The target was a phosphopantetheine binding protein from Actinomycetes.

Target sequence: MTSVDEFVAIVRDEIGLPVTADDIARDLAELPGWDSVHLLTLLLIMERRTGRRISMPDVLEAKTLEQIYLLAVER

Starting binder sequence: PSREERYERILEEIVGAESAAEAVEIALTVPEEELDEAYRVAERFMRERYEEIAESPEGRLYFEGLFEYVALLRRAQ

Predicted complex (target, then binder):
């Protein structure tokens, strides 16, 4: 099970974006440095950590890091 | 059977993939030397047949990221 704190650490340390918990609710479009490789890599990490499968239609609905987190951990 | 037809089918498979990992496996079927062409053709096809995805910033990032990730994997070898 991945907590919000663990998720923020993944984004900061494995993806390499200098984010804090306050940033997870920001629009991805407004998040400095967020790019396509970051998105894909984060999805792959989260799928591996949670065992959940995340499809492209799911991603279309995710406007924030928090929403990506919820795609991976939500039951 | 043109390359273009193959890339259109690959885009359809990627859009229908149930996971990011599956989408990566599908993109890996494109030879390294064809990745740039495949991306351009798939992007054009996406705008023609999958406007909802093409107009979504998240959809464009996913698709771009997929091809960039595969290219990086190939170059890291």
């Amino acid at each position: 099970m991945t907590s919000v704190d663990e998720f923020v650490a993944i984004v900061r340390d494995e993806i390499g974006l200098p984010v804090t918990a306050d940033d997870i609710a920001r629009d991805l479009a407004e998040l400095p440095g967020w790019d396509s490789v970051h998105l894909l890599t984060l999805l792959l990490i989260m799928e591996r950590r949670t065992g959940r499968r995340i499809s492209m239609p799911d991603v279309l609905e995710a406007k924030t890091l928090e929403q990506i987190y919820l795609l991976a951990v939500e039951r | 059977p043109s390359r273009e037809e193959r890339y259109e089918r690959i885009l359809e498979e990627i859009v229908g993939a149930e996971s990011a990992a599956e989408a990566v496996e599908i993109a890996l079927t494109v030879p390294e030397e064809e990745l740039d062409e495949a991306y351009r053709v798939a992007e054009r096809f996406m705008r023609e047949r999958y406007e909802e995805i093409a107009e979504s910033p998240e959809g464009r990032l996913y698709f771009e990221g997929l091809f960039e990730y595969v290219a990086l994997l190939r170059r890291a070898q």

All structures and changes in binding described here were computed, not measured.

Round 1 applied Y62M+L72Y to helix 5 of the starting binder, the initial template. Y62 had rested against target L40, L43, M56 and V59, and L72 against target V37. The pair was predicted to weaken binding greatly and was dropped. M62 met target L39, M56 and L60, Y72 found no steady partner, and binder E58 lost its salt bridge to target K63. Removing an aromatic ring from a hydrophobic patch may have contributed.

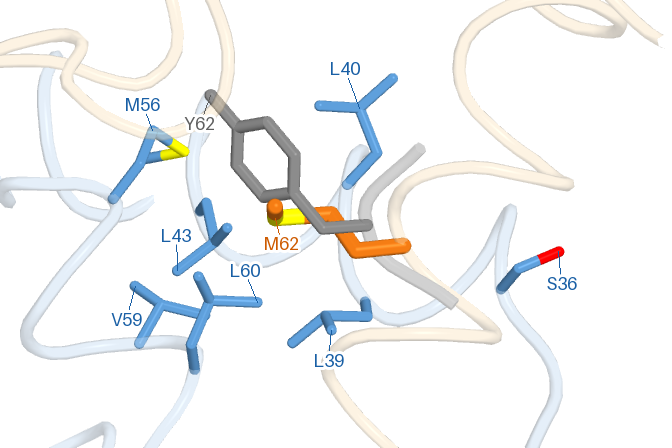
Y62M near target L39, L40, M56 and L60, with the old side chain gray, the new one orange and target residues blue. Dashes in these pictures mark polar contacts in a single prediction; the text follows the consensus of the predictions, so the two can differ.

Round 2 tested E58M+L61M in helix 5. E58 had touched target V59 and formed a salt bridge with K63, while L61 lay against target D35 and S36. The variant outperformed in silico and became the template. M58 gave up the salt bridge but reached target L28, L39, V59, L60 and A62, and M61 added target W34 and L39. Flexible nonpolar chains probably suited this largely hydrophobic surface, though neither swap was tested alone.

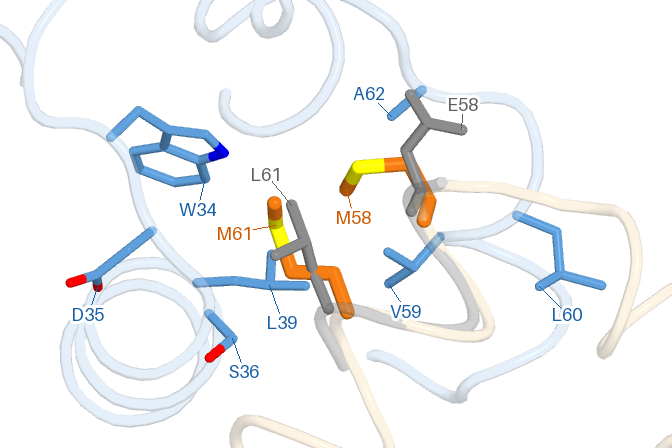
E58M+L61M among target W34, D35, S36, L39, V59, L60 and A62.

Round 3 combined A20T+E68R. A20, in helix 2, had contacted target L43 and L44, with backbone hydrogen bonds to E47 and I54. E68, in helix 5, had hydrogen-bonded to target S36 and touched V37. The swaps were predicted to strengthen binding and entered the template. Both positions kept those contacts, while T20 added a hydrogen bond to the target I54 backbone and R68 a salt bridge to target D35. These polar additions may have outweighed the lost pairing of binder E22 with target R53.

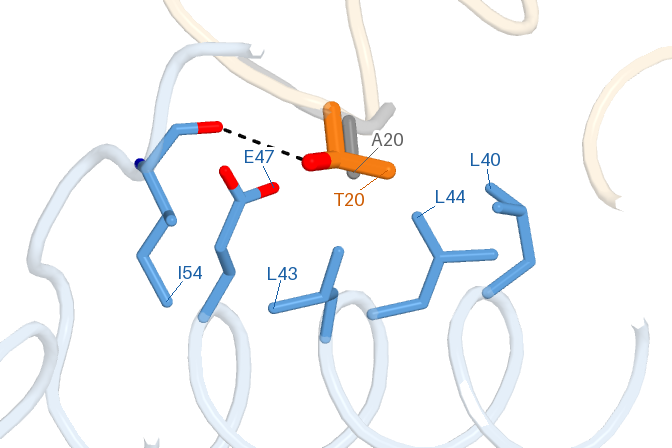
A20T beside target L43, L44, E47 and I54.

Round 4 tried E64K+R68E in helix 5, where E64 had touched target S36 and R68 had engaged target D35, S36 and V37. Predicted binding was essentially unchanged, and the template stood. K64 still met S36, while E68 lost the D35 salt bridge but kept its other partners, suggesting that the bridge was dispensable.

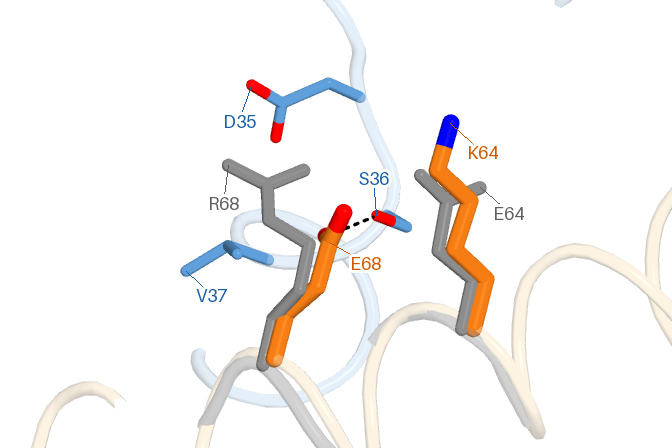
E64K+R68E near target D35, S36 and V37.

Round 5 made L73V+R75A at helix 5 positions that had no steady target contact. The swaps were predicted to be tolerated but were not kept. Neither smaller residue engaged the target, which probably explained the lack of effect.

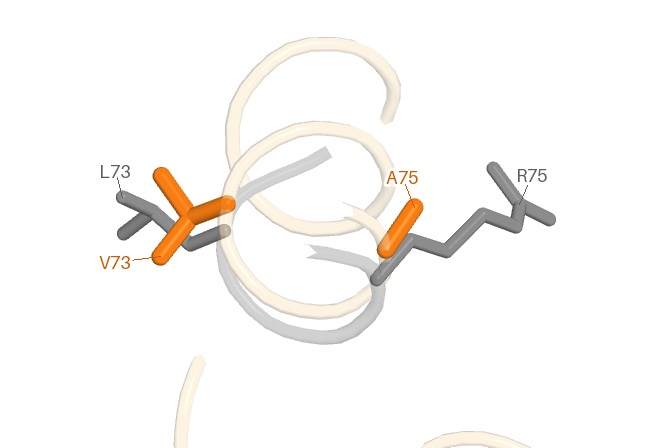
L73V+R75A, with no target residue close enough to draw.

Round 6 paired G16A+R68E. G16, in helix 1, had lacked a steady partner, whereas R68 had paired with target D35. By the model, the variant was about as likely to bind as the template, which remained. A16 gained no contact, and E68 held on to target S36 and V37, apparently enough without the salt bridge.

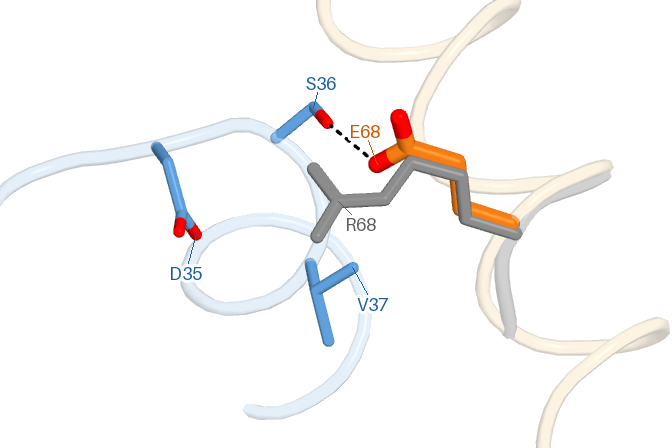
R68E beside target D35, S36 and V37.

Round 7 tested F45L+R68E, altering a helix 3 residue with no stable target contact along with the partner of target D35. The variant matched the template in silico and was set aside. L45 stayed off the interface and E68 behaved as before, again implying little dependence on the charge at binder position 68.

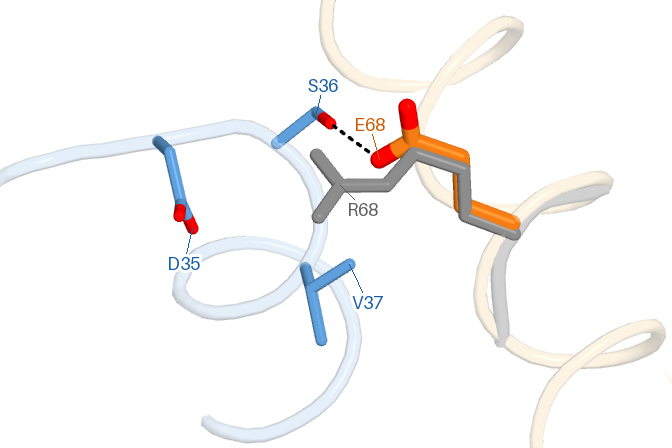
R68E with target D35, S36 and V37.

Round 8 introduced E18D+L66Q. Binder loop residue E18 had formed a salt bridge with target R53, and L66 in helix 5 had leaned on target L40. The pair was predicted to be neutral, leaving the template in place. D18 and Q66 kept those interactions, which may explain the tolerance. Target L40 also exchanged contact with binder Y62 for Y69.

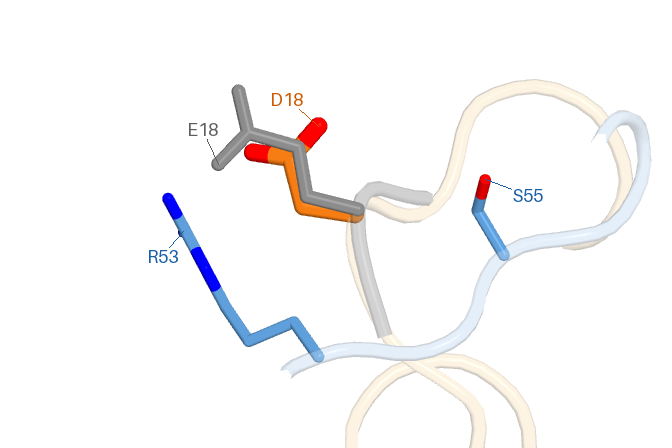
E18D near target R53 and S55.

Round 9 examined M61N+R68K. M61 had spanned target W34, D35, S36 and L39, and R68 had met target D35, S36 and V37. Modelled binding scarcely changed, and neither swap was kept. N61 touched only S36, while K68 preserved the salt bridge but lost the hydrogen bond. The contacts did not explain why these losses cost so little.

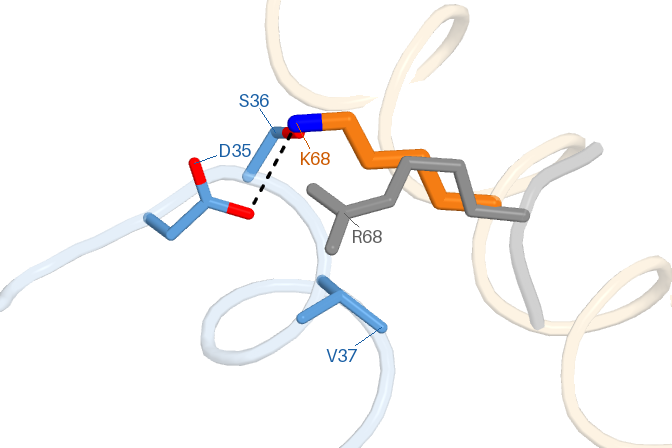
R68K next to target D35, S36 and V37.

Round 10 applied M58Y+Y62M. M58 had occupied the pocket of target L28, L39, V59, L60 and A62, and Y62 had covered target L40, L43 and M56. The variant underperformed severely in silico and was discarded. Y58 touched only target L28, A62 and K63, while M62 left L40 and gained V59 and L60. Tyrosine may have fitted the pocket poorly, but the parallel with round 1 also implicated Y62M.

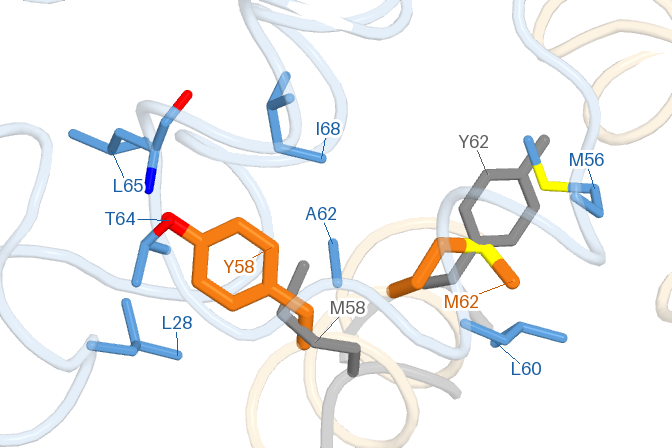
M58Y+Y62M near target L28, M56, L60 and A62.

Round 11 tried M58L+G65H, changing the pocket methionine and a helix 5 glycine that had only grazed target S36, V37 and L40. By the model, this design was far less likely to bind, and it was dropped. L58 still reached target L28, V59 and A62, and added W34. H65 met target H38 and hydrogen-bonded to the L39 backbone, but binder M61, E64 and R68 lost interactions with target D35 or S36. Added bulk may have displaced a closely approaching helix.

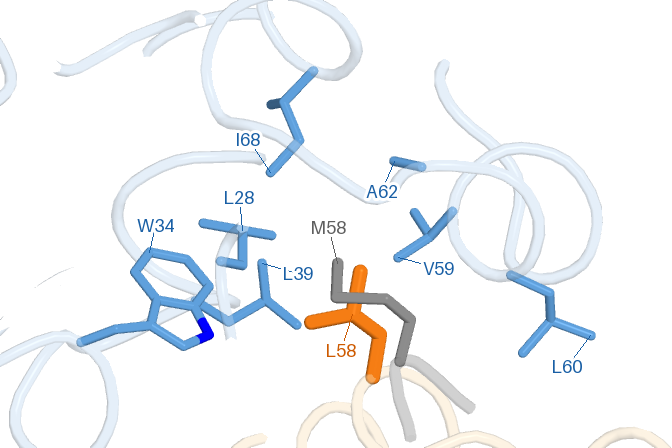
M58L among target L28, W34, L39, V59, L60 and A62.

Round 12 tested E18H+L66A, replacing the binder's partners for target R53 and L40, respectively. The pair was predicted to be tolerated, and the template stayed. H18 merely brushed target R53, I54 and S55, and A66 hardly reached L40. Neither the salt bridge nor the leucine therefore seemed essential.

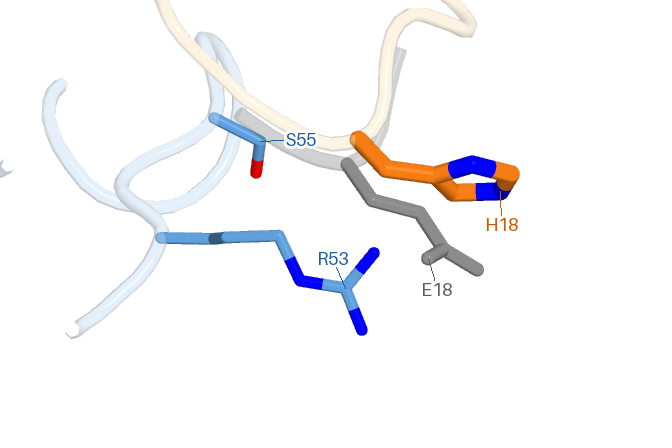
E18H beside target R53 and S55.

Round 13 combined M61H+L66W. M61 had lain along target W34, D35, S36 and L39, and L66 against target L40. The swaps were predicted to be highly damaging and were rejected. The binder could not be placed reliably on the target, so no contacts could explain the result. Crowding by the new rings was one possibility, since smaller residues had been tolerated at both positions.

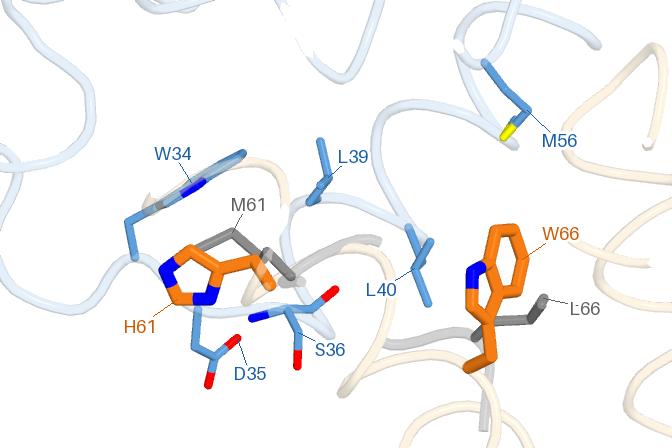
M61H+L66W with target W34, D35, S36, L39, L40 and M56.

Round 14 made R9E+L66A. R9, in helix 1, had no lasting target contact, while L66 had touched target L40. The variant performed like the template in silico and was not adopted. E9 remained unengaged and A66 only skimmed L40. Binder M58 lost target V59 and L60, and Y62 gained target S55, apparently at little net cost.

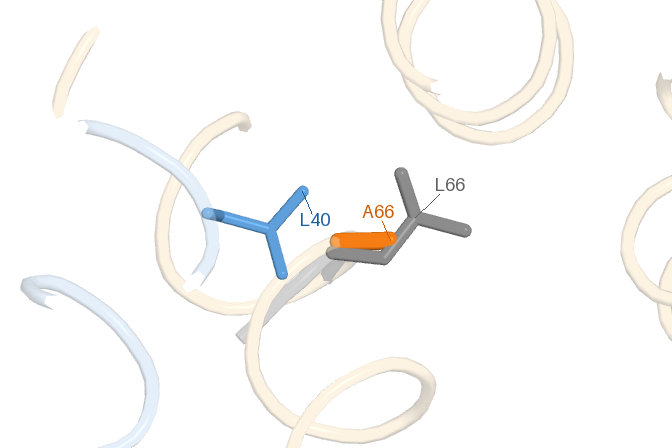
L66A beside target L40.

Round 15 paired E32A+L66A, changing a helix 3 residue outside the interface and the leucine resting on target L40. Predicted binding held steady, and the template was retained. A32 found no partner and A66 again lay at the edge of contact, supporting a minor role for both side chains.

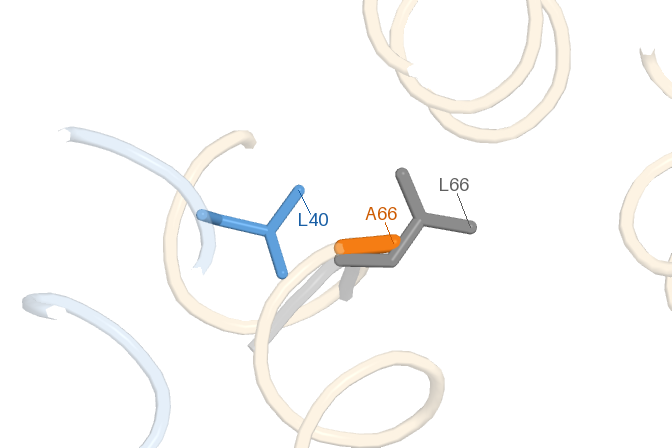
L66A near target L40.

Round 16 examined A21S+L66A. The backbone of A21, in helix 2, had hydrogen-bonded to target E47, and L66 had met target L40. The swaps were predicted to be neutral and were not carried forward. A66 largely withdrew from L40, while S21 kept the hydrogen bond, presumably because it needed no particular side chain.

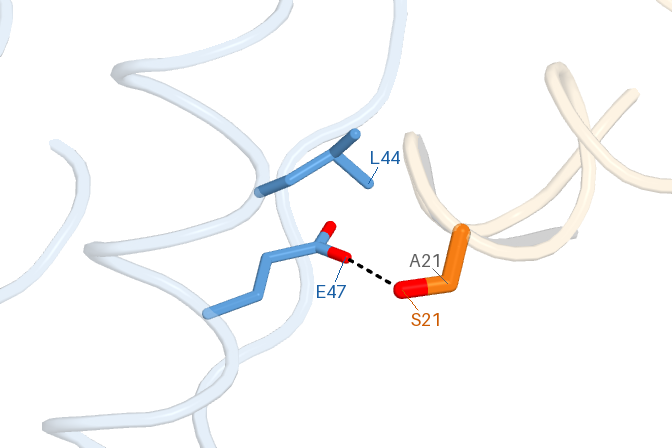
A21S near target L44 and E47.

Round 17 introduced V15I+M58P. V15, in helix 1, had contacted target M56, and M58 had sat in the hydrophobic pocket. By the model, binding was about equally likely, so the template stood. I15 only grazed target M56 and P57, and P58 retained just target V59 and L60. Proline may have suited the start of helix 5, and filling the pocket appeared optional.

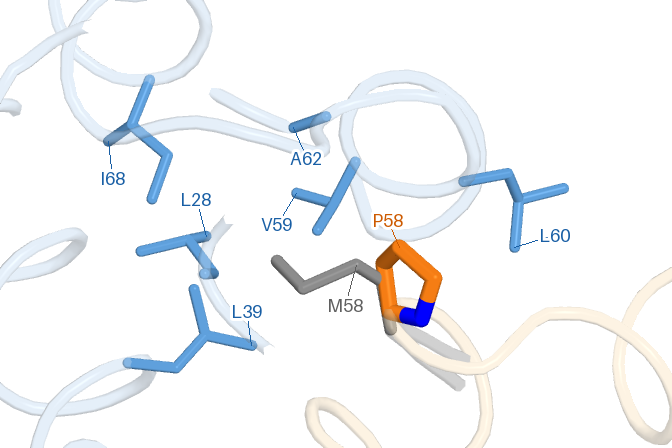
M58P near target L28, L39, V59, L60 and A62.

The best design was the template from round 3, carrying A20T+E58M+L61M+E68R, and it far outperformed the starting binder in silico.

Final binder sequence: PSREERYERILEEIVGAESTAEAVEIALTVPEEELDEAYRVAERFMRERYEEIAESPMGRMYFEGLFRYVALLRRAQ

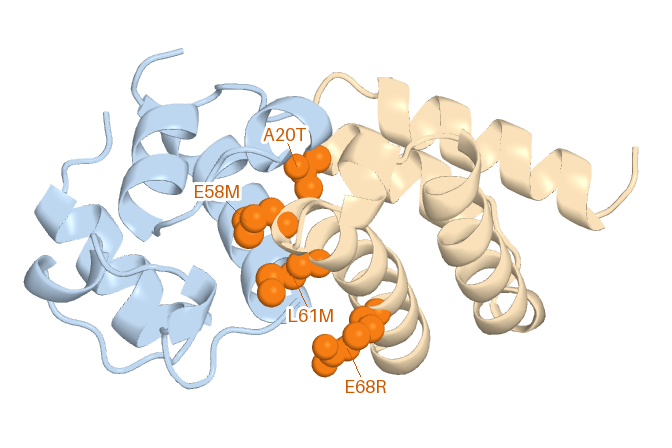
The final complex, with the target pale blue, the binder pale orange and side chains that differ from the start as orange spheres.

Overall, the predictions favored a binder that laid helix 5 across the target's hydrophobic surface, with aromatic Y62 over target L40, L43 and M56. Flexible, nonpolar methionines at binder positions 58 and 61 were jointly advantageous, reaching the target's L28 pocket and W34, although proline at 58 and asparagine at 61 were tolerated. On helix 2, the favored design used a small hydroxyl-bearing residue, T20, to pack against target L43 and L44 and hydrogen-bond to I54, while the backbone at binder positions 20 and 21 engaged target E47.

Binder position 68 accepted long polar residues of either charge, position 66 accepted leucine, glutamine or alanine, and the salt bridges to target D35 and R53 each appeared dispensable. The predictions argued against replacing binder Y62 with methionine or placing bulky aromatic rings at binder positions 58, 61, 65, 66 and 72, although each of these swaps was seen only alongside another.